# Nanobody substitutions against an Alteromonas UPF0102 protein

The starting design is a nanobody that sits across strands, a helix and adjoining loops of its target, the UPF0102 protein DCW74_03910 from Alteromonas.

Target sequence: MSTVQGNAAEERAVSFLEEQGLSLCCRNYRTRRGELDIVMQDGETIVCVEVKYRKSRQFGQAVDFVTVKKLQRIQAAFAFYLLDNNLNPASTPLRIDVIAIDGDNLQWLKNIG

Starting nanobody: EVQLVESGGGVVQPGGSLRLSCAASGFNFKLVGMSWVRQAPGKGPEWVSSINGGGGRILYADSVKGRFTISRDNSKNTLYLQMNSLRPEDTALYYCARDLGSLDERYFDYSSQGTLVTVSS

A model of the two together, with the target as the first chain:
């Protein structure tokens, strides 16, 4: 995915999620051990949102969009994100969601990890 | 609605000090990074300093290191810039911006209107 197309998809995903009541906190949070594409807040929950394009005419399950290795990298980056932001891991709910985009179709897959 | 309102600008002599404030509302301030940006007359914007939501990560432009201190009070939703040892070249319109970026880049989506700082003898 080119940087221009990736930025457009991320902006579309953020706009959609803001309409659902989530608030944007950070984009492109990178560490040596992983990265978070989009970080949003849903109530007290901190949500990492992974945005995926699909050419398929049909959306699949969450496992079709995020590998086990990617989930591990996201979880590692979350640990650093909590430290950087002085958030207590024991009391900060975390969630990983996917926004899958196929042309005009957008699917929100909540809590895939 | 995101609102950022700055204050604290004014006229000060070289070597003097000034403290800017930026009051934020309309978002969860403690989870979002903030930056100070300045624009001297006839020049483009110049990034000055950034601080992450928790306050644990702080960055400065080389031109202000050692003289300026960024801070935030998350209980008051307020961002600060303490400016010491001011020089005539620090004269600029200073504004705060919500910064949704990370280590490698800045991403300002909202900014205040700005407060003028004039350093002159």
């Amino acid at each position: 995915m080119s940087t221009v197309q990736g930025n457009a998809a991320e902006e579309r995903a953020v706009s959609f999620l803001e309409e659902q009541g989530l608030s944007l906190c950070c984009r492109n949070y990178r560490t040596r051990r992983g990265e978070l594409d989009i970080v949003m807040q849903d109530g007290e929950t901190i949500v990492c949102v992974e945005v995926k394009y699909r050419k398929s005419r049909q959306f699949g399950q969450a496992v079709d969009f995020v590998t086990v290795k990617k989930l591990q990298r996201i979880q590692a980056a979350f640990a650093f994100y909590l430290l950087d932001n002085n958030l207590n891991p024991a009391s900060t709910p975390l969630r990983i969601d996917v926004i899958a985009i196929d042309g005009d179709n957008l699917q929100w897959l909540k809590n895939i990890g | 609605e995101v609102q950022l309102v700055e204050s604290g600008g004014g006229v000060v002599q070289p070597g003097g000090s000034l403290r800017l404030s930026c009051a934020a509302s309309g978002f969860n301030f403690k989870l979002v990074g903030m930056s100070w940006v300045r624009q001297a007359p006839g020049k483009g914007p110049e990034w000055v300093s950034s601080i992450n939501g928790g306050g644990g990560r702080i960055l400065y432009a080389d031109s202000v290191k050692g003289r300026f201190t960024i801070s935030r009070d998350n209980s008051k939703n307020t961002l600060y810039l303490q400016m010491n040892s001011l020089r005539p070249e620090d004269t600029a319109l200073y504004y705060c911006a919500r910064d949704l970026g990370s280590l490698d880049e800045r991403y300002f989506d909202y900014s205040s209107q700005g407060t003028l700082v004039t350093v002159s003898s």

Numbering runs sequentially along each chain, without an antibody scheme. The binder's Leu100 pairs backbone to backbone with target Arg27, its Leu31 rests in a largely hydrophobic patch, and its Asn52 and Gly54 hydrogen-bond to target Asp84 and Asn86. Every structure and binding outcome here comes from computation, and none from measurement.

Each variant is made from, and compared with, the best design so far, called the template.

## Valine in place of Leu100

Problem: Binder Leu100 lies against target Leu24 and Cys25. What does the shorter valine do?

Solution: Predicted affinity increases, and this variant becomes the template. Valine keeps the backbone bond to target Arg27 and touches Leu24. No added contact explains the gain, but valine's preference for extended backbones may suit pairing with a strand.

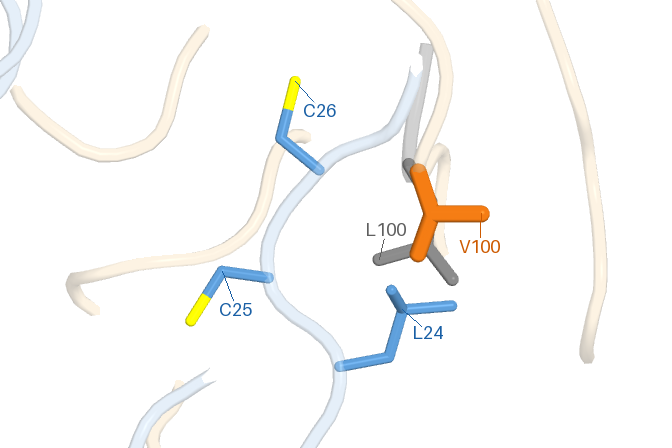
Valine in place of Leu100 beside target Leu24, Cys25 and Cys26, with the old side chain gray, the new one orange and target residues blue. In every panel, a dashed line is a polar contact in that particular model; only those that persist from model to model count as bonds in the text.

## Glycine in place of Ser102, leucine in place of Tyr107

Problem: In this template, binder Ser102 grazes target Arg27 and Asn28, while Tyr107 rests on target Arg27 and hydrogen-bonds to Glu11. How do glycine and leucine compare?

Solution: The pair is predicted to strengthen binding, and both are carried forward. Gly102 makes a backbone-to-backbone hydrogen bond with target Arg27, against which Leu107 also packs. Glycine may let the loop approach the strand, though neither substitution is tested alone.

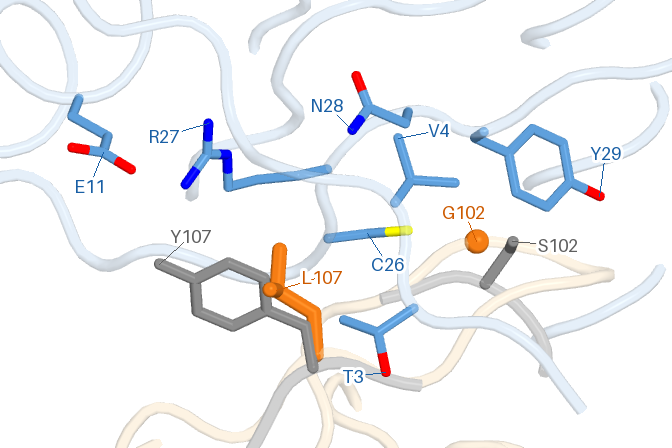
Glycine in place of Ser102 and leucine in place of Tyr107, with target Glu11, Arg27 and Asn28.

## Threonine in place of Leu103

Problem: Binder Leu103 leans on target Tyr29. What happens with a small, polar threonine?

Solution: Predicted affinity is essentially unchanged, so the template keeps leucine. Threonine touches target Tyr29 and Arg30 and bonds to the backbones of Asn28 and Arg30. These bonds may only repay the cost of displacing water.

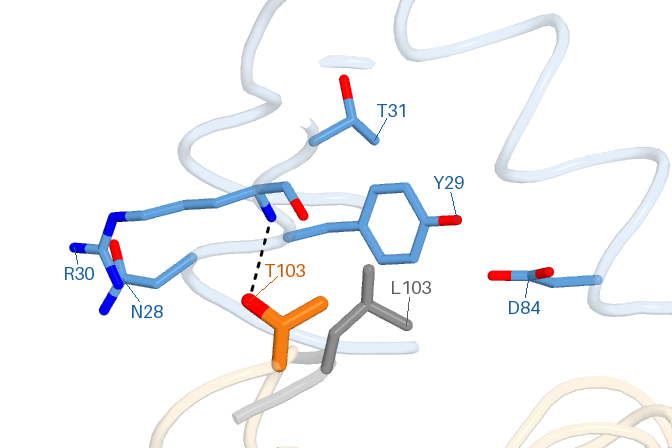
Threonine in place of Leu103, near target Asn28, Tyr29 and Arg30.

## Aspartate in place of Gly54, asparagine in place of Gly101

Problem: The backbone of binder Gly54 bonds to target Asn86, and Gly101 brushes target Cys26 and Arg27. What follows when they become aspartate and asparagine?

Solution: The variant is computed to be strongly unfavorable and is set aside. It cannot be placed reliably on the target, so its contacts are unknown. Either position may need glycine's small size or flexibility.

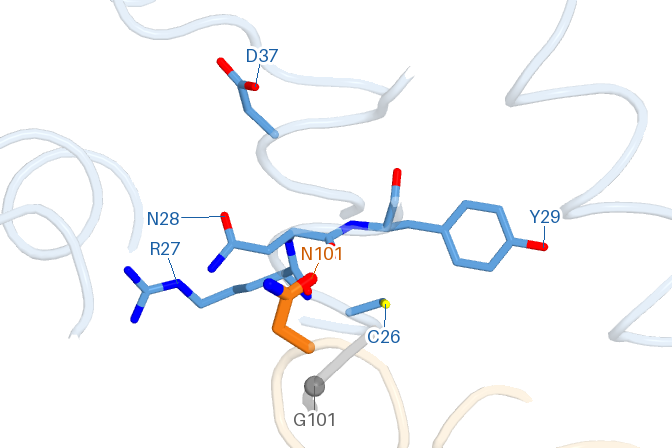
Asparagine in place of Gly101, overlaid on the template's pose near target Cys26 and Arg27.

## Valine in place of Arg106

Problem: Binder Arg106 has no consistent contact with the target. Does a valine here matter?

Solution: The modelled interaction gets weaker, and arginine stays. Valine makes no lasting contact either, so the contacts leave this result unexplained.

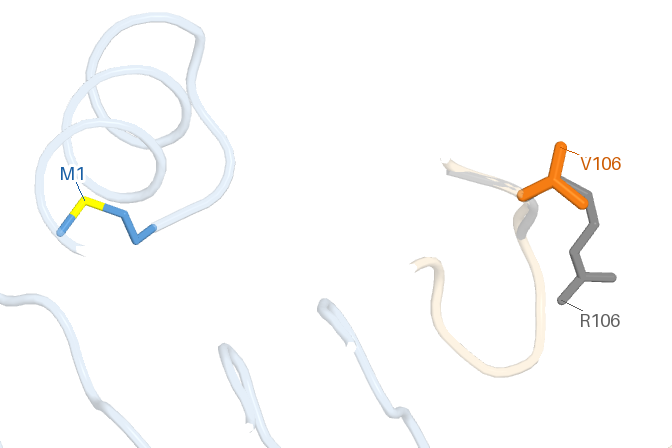
Valine in place of Arg106, with target Met1.

## Leucine in place of Val100, serine in place of Gly102

Problem: Binder Val100 now touches target Leu24 and Cys25, and both it and Gly102 pair with the backbone of target Arg27. What if leucine and serine return?

Solution: Predicted affinity decreases sharply, and the template stands. Leu100 keeps its backbone bond but loses target Cys25, while Ser102 bonds to the backbone of target Asn28 instead of Arg27. Double pairing with Arg27 probably matters, though leucine likely shares the blame.

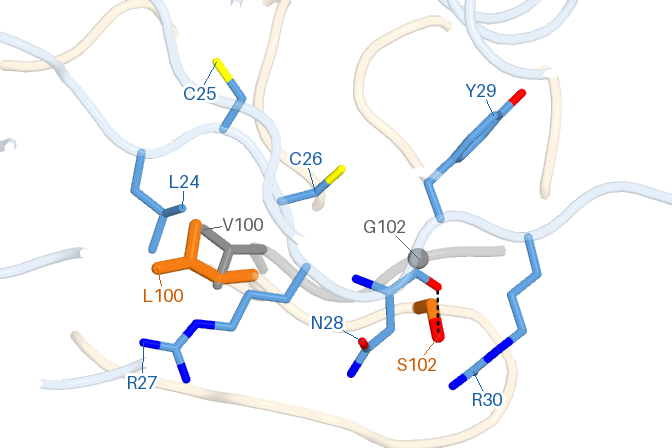
Leucine in place of Val100 and serine in place of Gly102, along target Leu24 through Arg30.

## Tyrosine in place of Gly54, glutamine in place of Leu107

Problem: Binder Gly54 bonds to target Asn86, and Leu107 lies along target Arg27. How do tyrosine and glutamine fare?

Solution: Together they are predicted to destabilize the complex greatly, and neither is kept. Tyr54 meets target Asn85 and Asn86 without the backbone bond, Gln107 only skims target Arg27 and Asn28, and binder Leu31 loses target Leu87. The bulky ring may shift the binder.

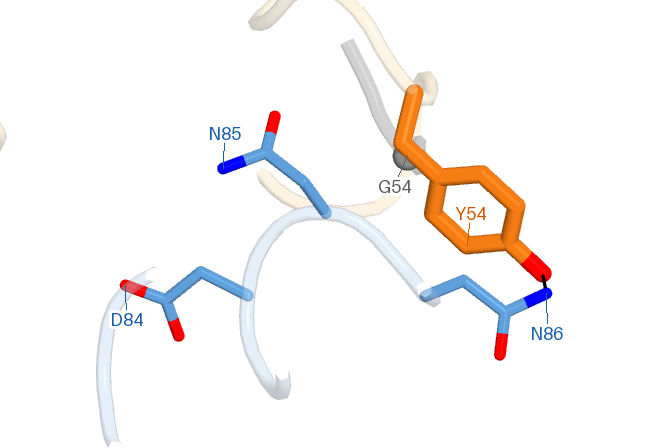
Tyrosine in place of Gly54, beside target Asp84, Asn85 and Asn86.

## Leucine in place of Gly102, histidine in place of Arg106

Problem: Binder Gly102 pairs with target Arg27, whereas Arg106 has no regular partner. What do leucine and histidine bring?

Solution: This combination is predicted to weaken binding and is dropped. Neither new residue holds a target contact. The lost backbone bond is a plausible cause, but replacing Arg106 may also contribute.

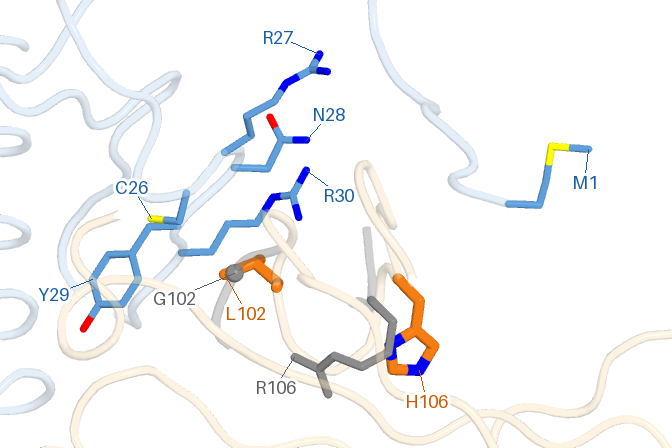
Leucine in place of Gly102 and histidine in place of Arg106, with target Met1, Arg27 and Asn28.

## Leucine in place of Val100, tyrosine in place of Leu103

Problem: Binder Val100 covers target Leu24 and Cys25, and Leu103 meets target Tyr29. What is the effect of enlarging them to leucine and tyrosine?

Solution: The modelled interaction gets much weaker, leaving the template as it is. Leu100 again loses target Cys25, and Tyr103 finds no stable contact. Both sites may fit the smaller residues better.

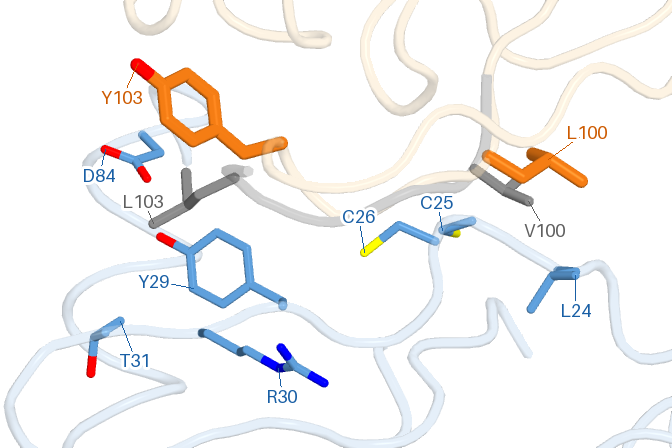
Leucine in place of Val100 and tyrosine in place of Leu103, with target Leu24, Cys25 and Tyr29.

## Threonine in place of Asn28, alanine in place of Gly53

Problem: The binder's own Asn28 touches and hydrogen-bonds to target Gln41, while Gly53 just reaches target Asn85. What comes of threonine and alanine?

Solution: The variant is computed to be favorable and becomes the template. Thr28 keeps the bond to target Gln41, and Ala53 packs against target Asn85 and bonds to it through its own backbone. Binder Leu31 regains a contact with target Ile46, and binder Arg98 bonds to the backbone of target Leu24. The binder may sit more snugly, through either substitution or both.

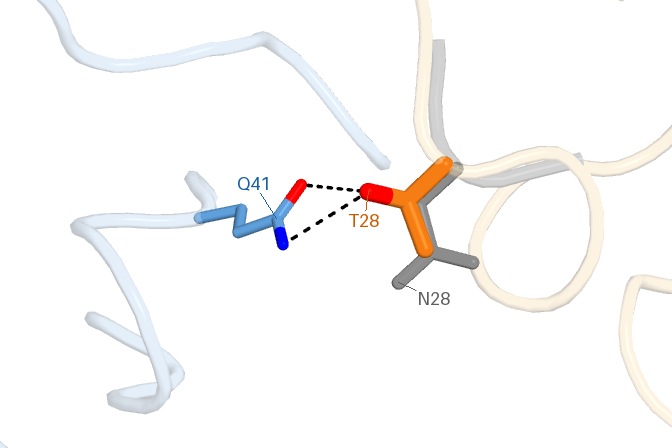
Threonine in place of binder Asn28, beside target Gln41.

## Serine in place of Thr28, phenylalanine in place of Tyr110

Problem: Binder Thr28 bonds to target Gln41, and Tyr110 has no persistent target contact. Serine removes a methyl group and phenylalanine a hydroxyl: what results?

Solution: Predicted affinity decreases, so neither is adopted. Ser28 still bonds to target Gln41 and Phe110 remains unengaged, but binder Arg98 loses its bond to target Leu24. The effect may be indirect.

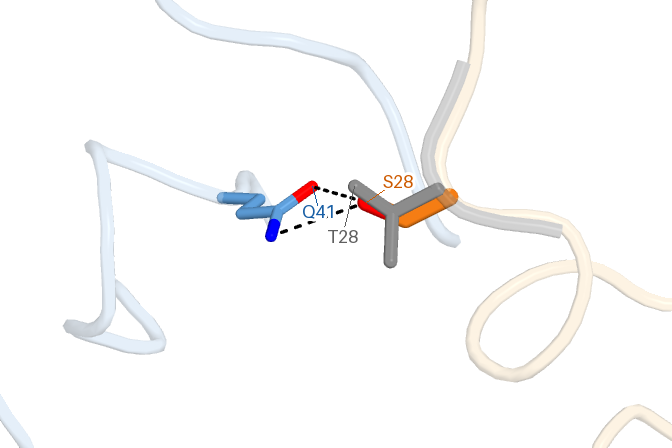
Serine in place of Thr28, beside target Gln41.

## Arginine in place of Glu105

Problem: Binder Glu105 hydrogen-bonds to target Asn28. What does reversing its charge with arginine do?

Solution: It is predicted to weaken binding severely, and glutamate stays. Arg105 still bonds to target Asn28 but lies near the positive Arg30. Repulsion probably disturbs the loop, since binder Arg98, Gly102 and Leu103 all lose target contacts.

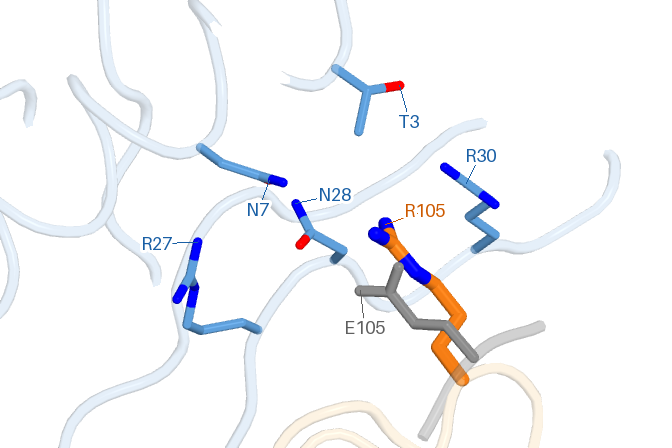
Arginine in place of Glu105, near target Arg27, Asn28 and Arg30.

## Tyrosine in place of Val100, glycine in place of Leu103

Problem: Binder Val100 sits on target Leu24 and Cys25, and Leu103 on target Tyr29. What if the first grows to tyrosine and the second shrinks to glycine?

Solution: The pair is computed to be highly unfavorable and is discarded. Tyr100 additionally reaches target Cys26, and binder Gly103 and Gly54 gain backbone bonds to target Asn28 and Asn85. However, the packing on Tyr29 disappears, as do the bonds from binder Arg98 and Glu105. These losses may outweigh the gains.

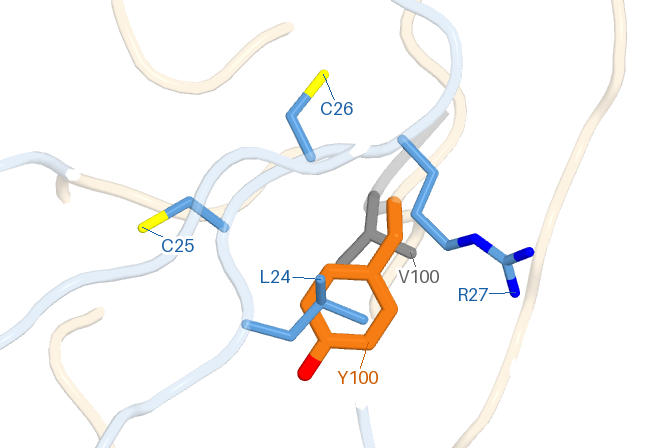
Tyrosine in place of Val100, along target Leu24 through Arg27.

## Isoleucine in place of Leu31, phenylalanine in place of Tyr110

Problem: Binder Leu31 nestles among target Cys25, Gln41, Ile46 and Leu87, while Tyr110 lacks a regular partner. How do their close relatives, isoleucine and phenylalanine, perform?

Solution: Predicted affinity decreases steeply, and the template is retained. Ile31 misses target Ile46 and Leu87, Phe110 adds no contact, and binder Arg98 loses its bond. Leucine's branching probably fits the patch better, though Phe110 may share the cost.

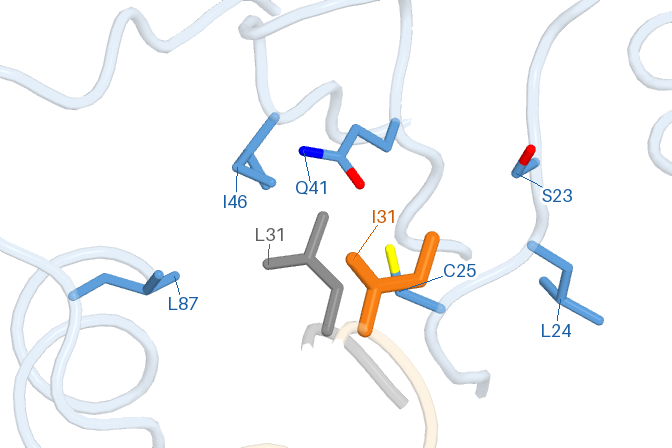
Isoleucine in place of Leu31, among target Cys25, Gln41, Ile46 and Leu87.

## Valine in place of Asn52, tyrosine in place of Arg57

Problem: Binder Asn52 bonds to the backbone of target Asp84, and binder Arg57 forms a salt bridge with its side chain. What happens with valine and tyrosine?

Solution: The modelled interaction gets far weaker, and neither is carried forward. No dependable binding arrangement emerges. Valine's side chain cannot hydrogen-bond and tyrosine lacks a positive charge, so the hold on Asp84 is plausibly lost.

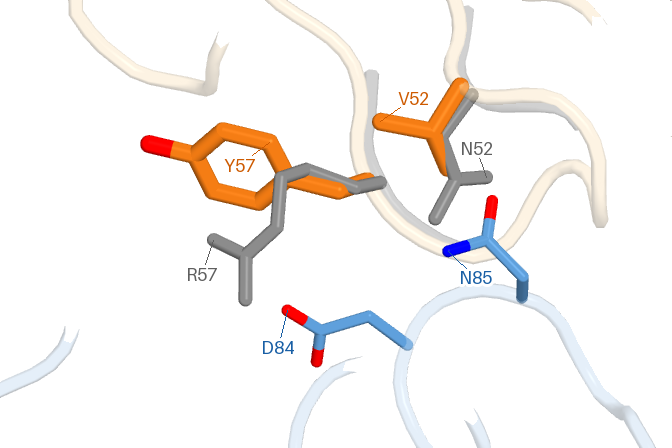
Valine in place of Asn52 and tyrosine in place of Arg57, with target Asp84 and Asn85.

## Isoleucine in place of Gly54

Problem: Binder Gly54 offers target Asn86 a backbone bond. What does isoleucine change on its own?

Solution: It is predicted to destabilize the complex markedly, so glycine remains. Ile54 lies against target Asp84, Asn85 and Asn86, but the backbone bond goes, along with contacts from binder Leu31, Asn52 and Arg98. Bulk here seems to displace the binder, despite a new salt bridge from its Glu105 to target Arg30.

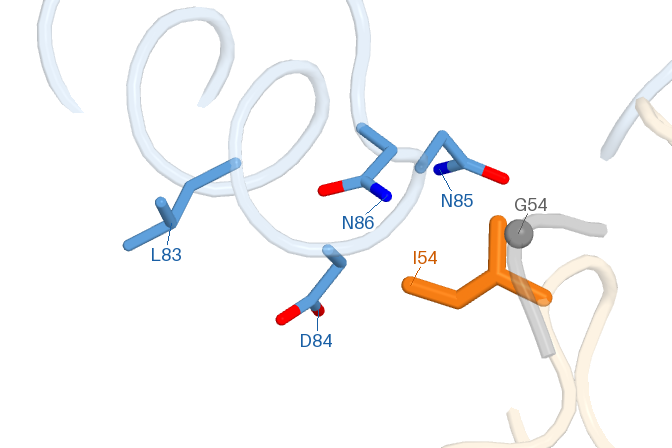
Isoleucine in place of Gly54, beside target Asp84, Asn85 and Asn86.

## Glutamine in place of Leu107

Problem: Binder Leu107 rests against target Arg27. How does glutamine do as a single substitution?

Solution: It is computed to be unfavorable, and leucine stays. Gln107 hardly reaches target Arg27 and Asn28. Binder Glu105 trades target Asn28 for a salt bridge with Arg30, Val100 loses target Cys25, and Arg98 loses target Leu24. Leucine probably suits the nonpolar stem of Arg27 better.

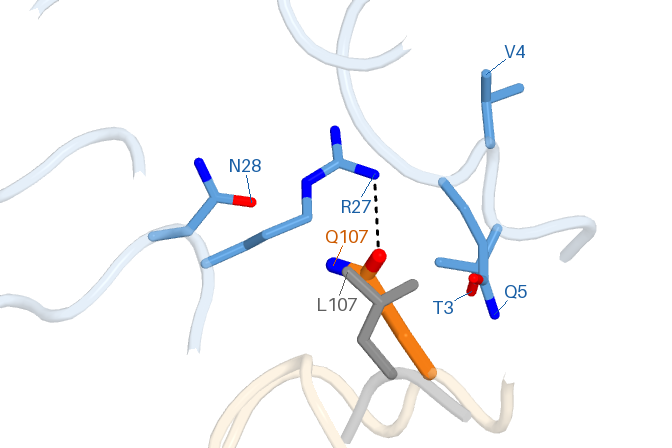
Glutamine in place of Leu107, near target Arg27 and Asn28.

## What this target wants from a binder

The best design has threonine in place of Asn28, alanine in place of Gly53, valine in place of Leu100, glycine in place of Ser102 and leucine in place of Tyr107. Its predicted affinity is far higher than the starting design's, and its interface is modelled with confidence.

Final nanobody: EVQLVESGGGVVQPGGSLRLSCAASGFTFKLVGMSWVRQAPGKGPEWVSSINAGGGRILYADSVKGRFTISRDNSKNTLYLQMNSLRPEDTALYYCARDVGGLDERLFDYSSQGTLVTVSS

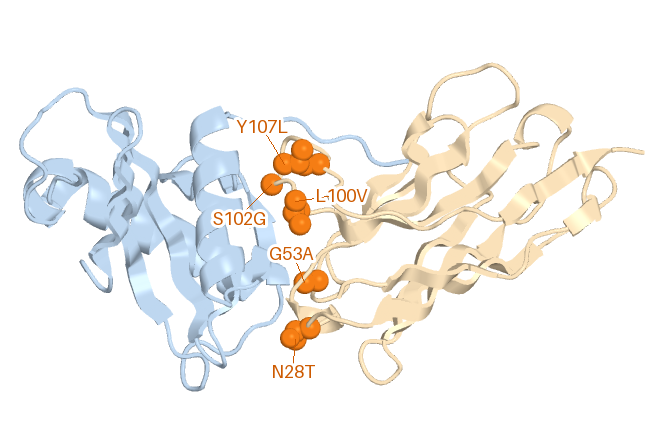
The whole final complex, with the target pale blue, the binder pale orange and side chains that differ from the start as orange spheres.

The predictions favor backbone pairing with target Arg27, through a compact valine at binder position 100 and glycine at 102, with leucine at 107 packed alongside. They also favor leucine at binder position 31, reaching target Ile46 and Leu87, and threonine at 28, bonded to target Gln41. Either leucine or threonine at 103 serves against target Tyr29. Facing target Asp84 through Asn86, the preferred binder residues are a hydrogen-bonding Asn52, a positive Arg57 and the small Ala53 and Gly54.

The predictions argue against bulk at binder positions 54 and 100, positive charge at 105 near target Arg30, glutamine at 107, and replacing Arg106 despite its lack of steady contacts. Preferences drawn only from paired substitutions remain less certain than those tested singly.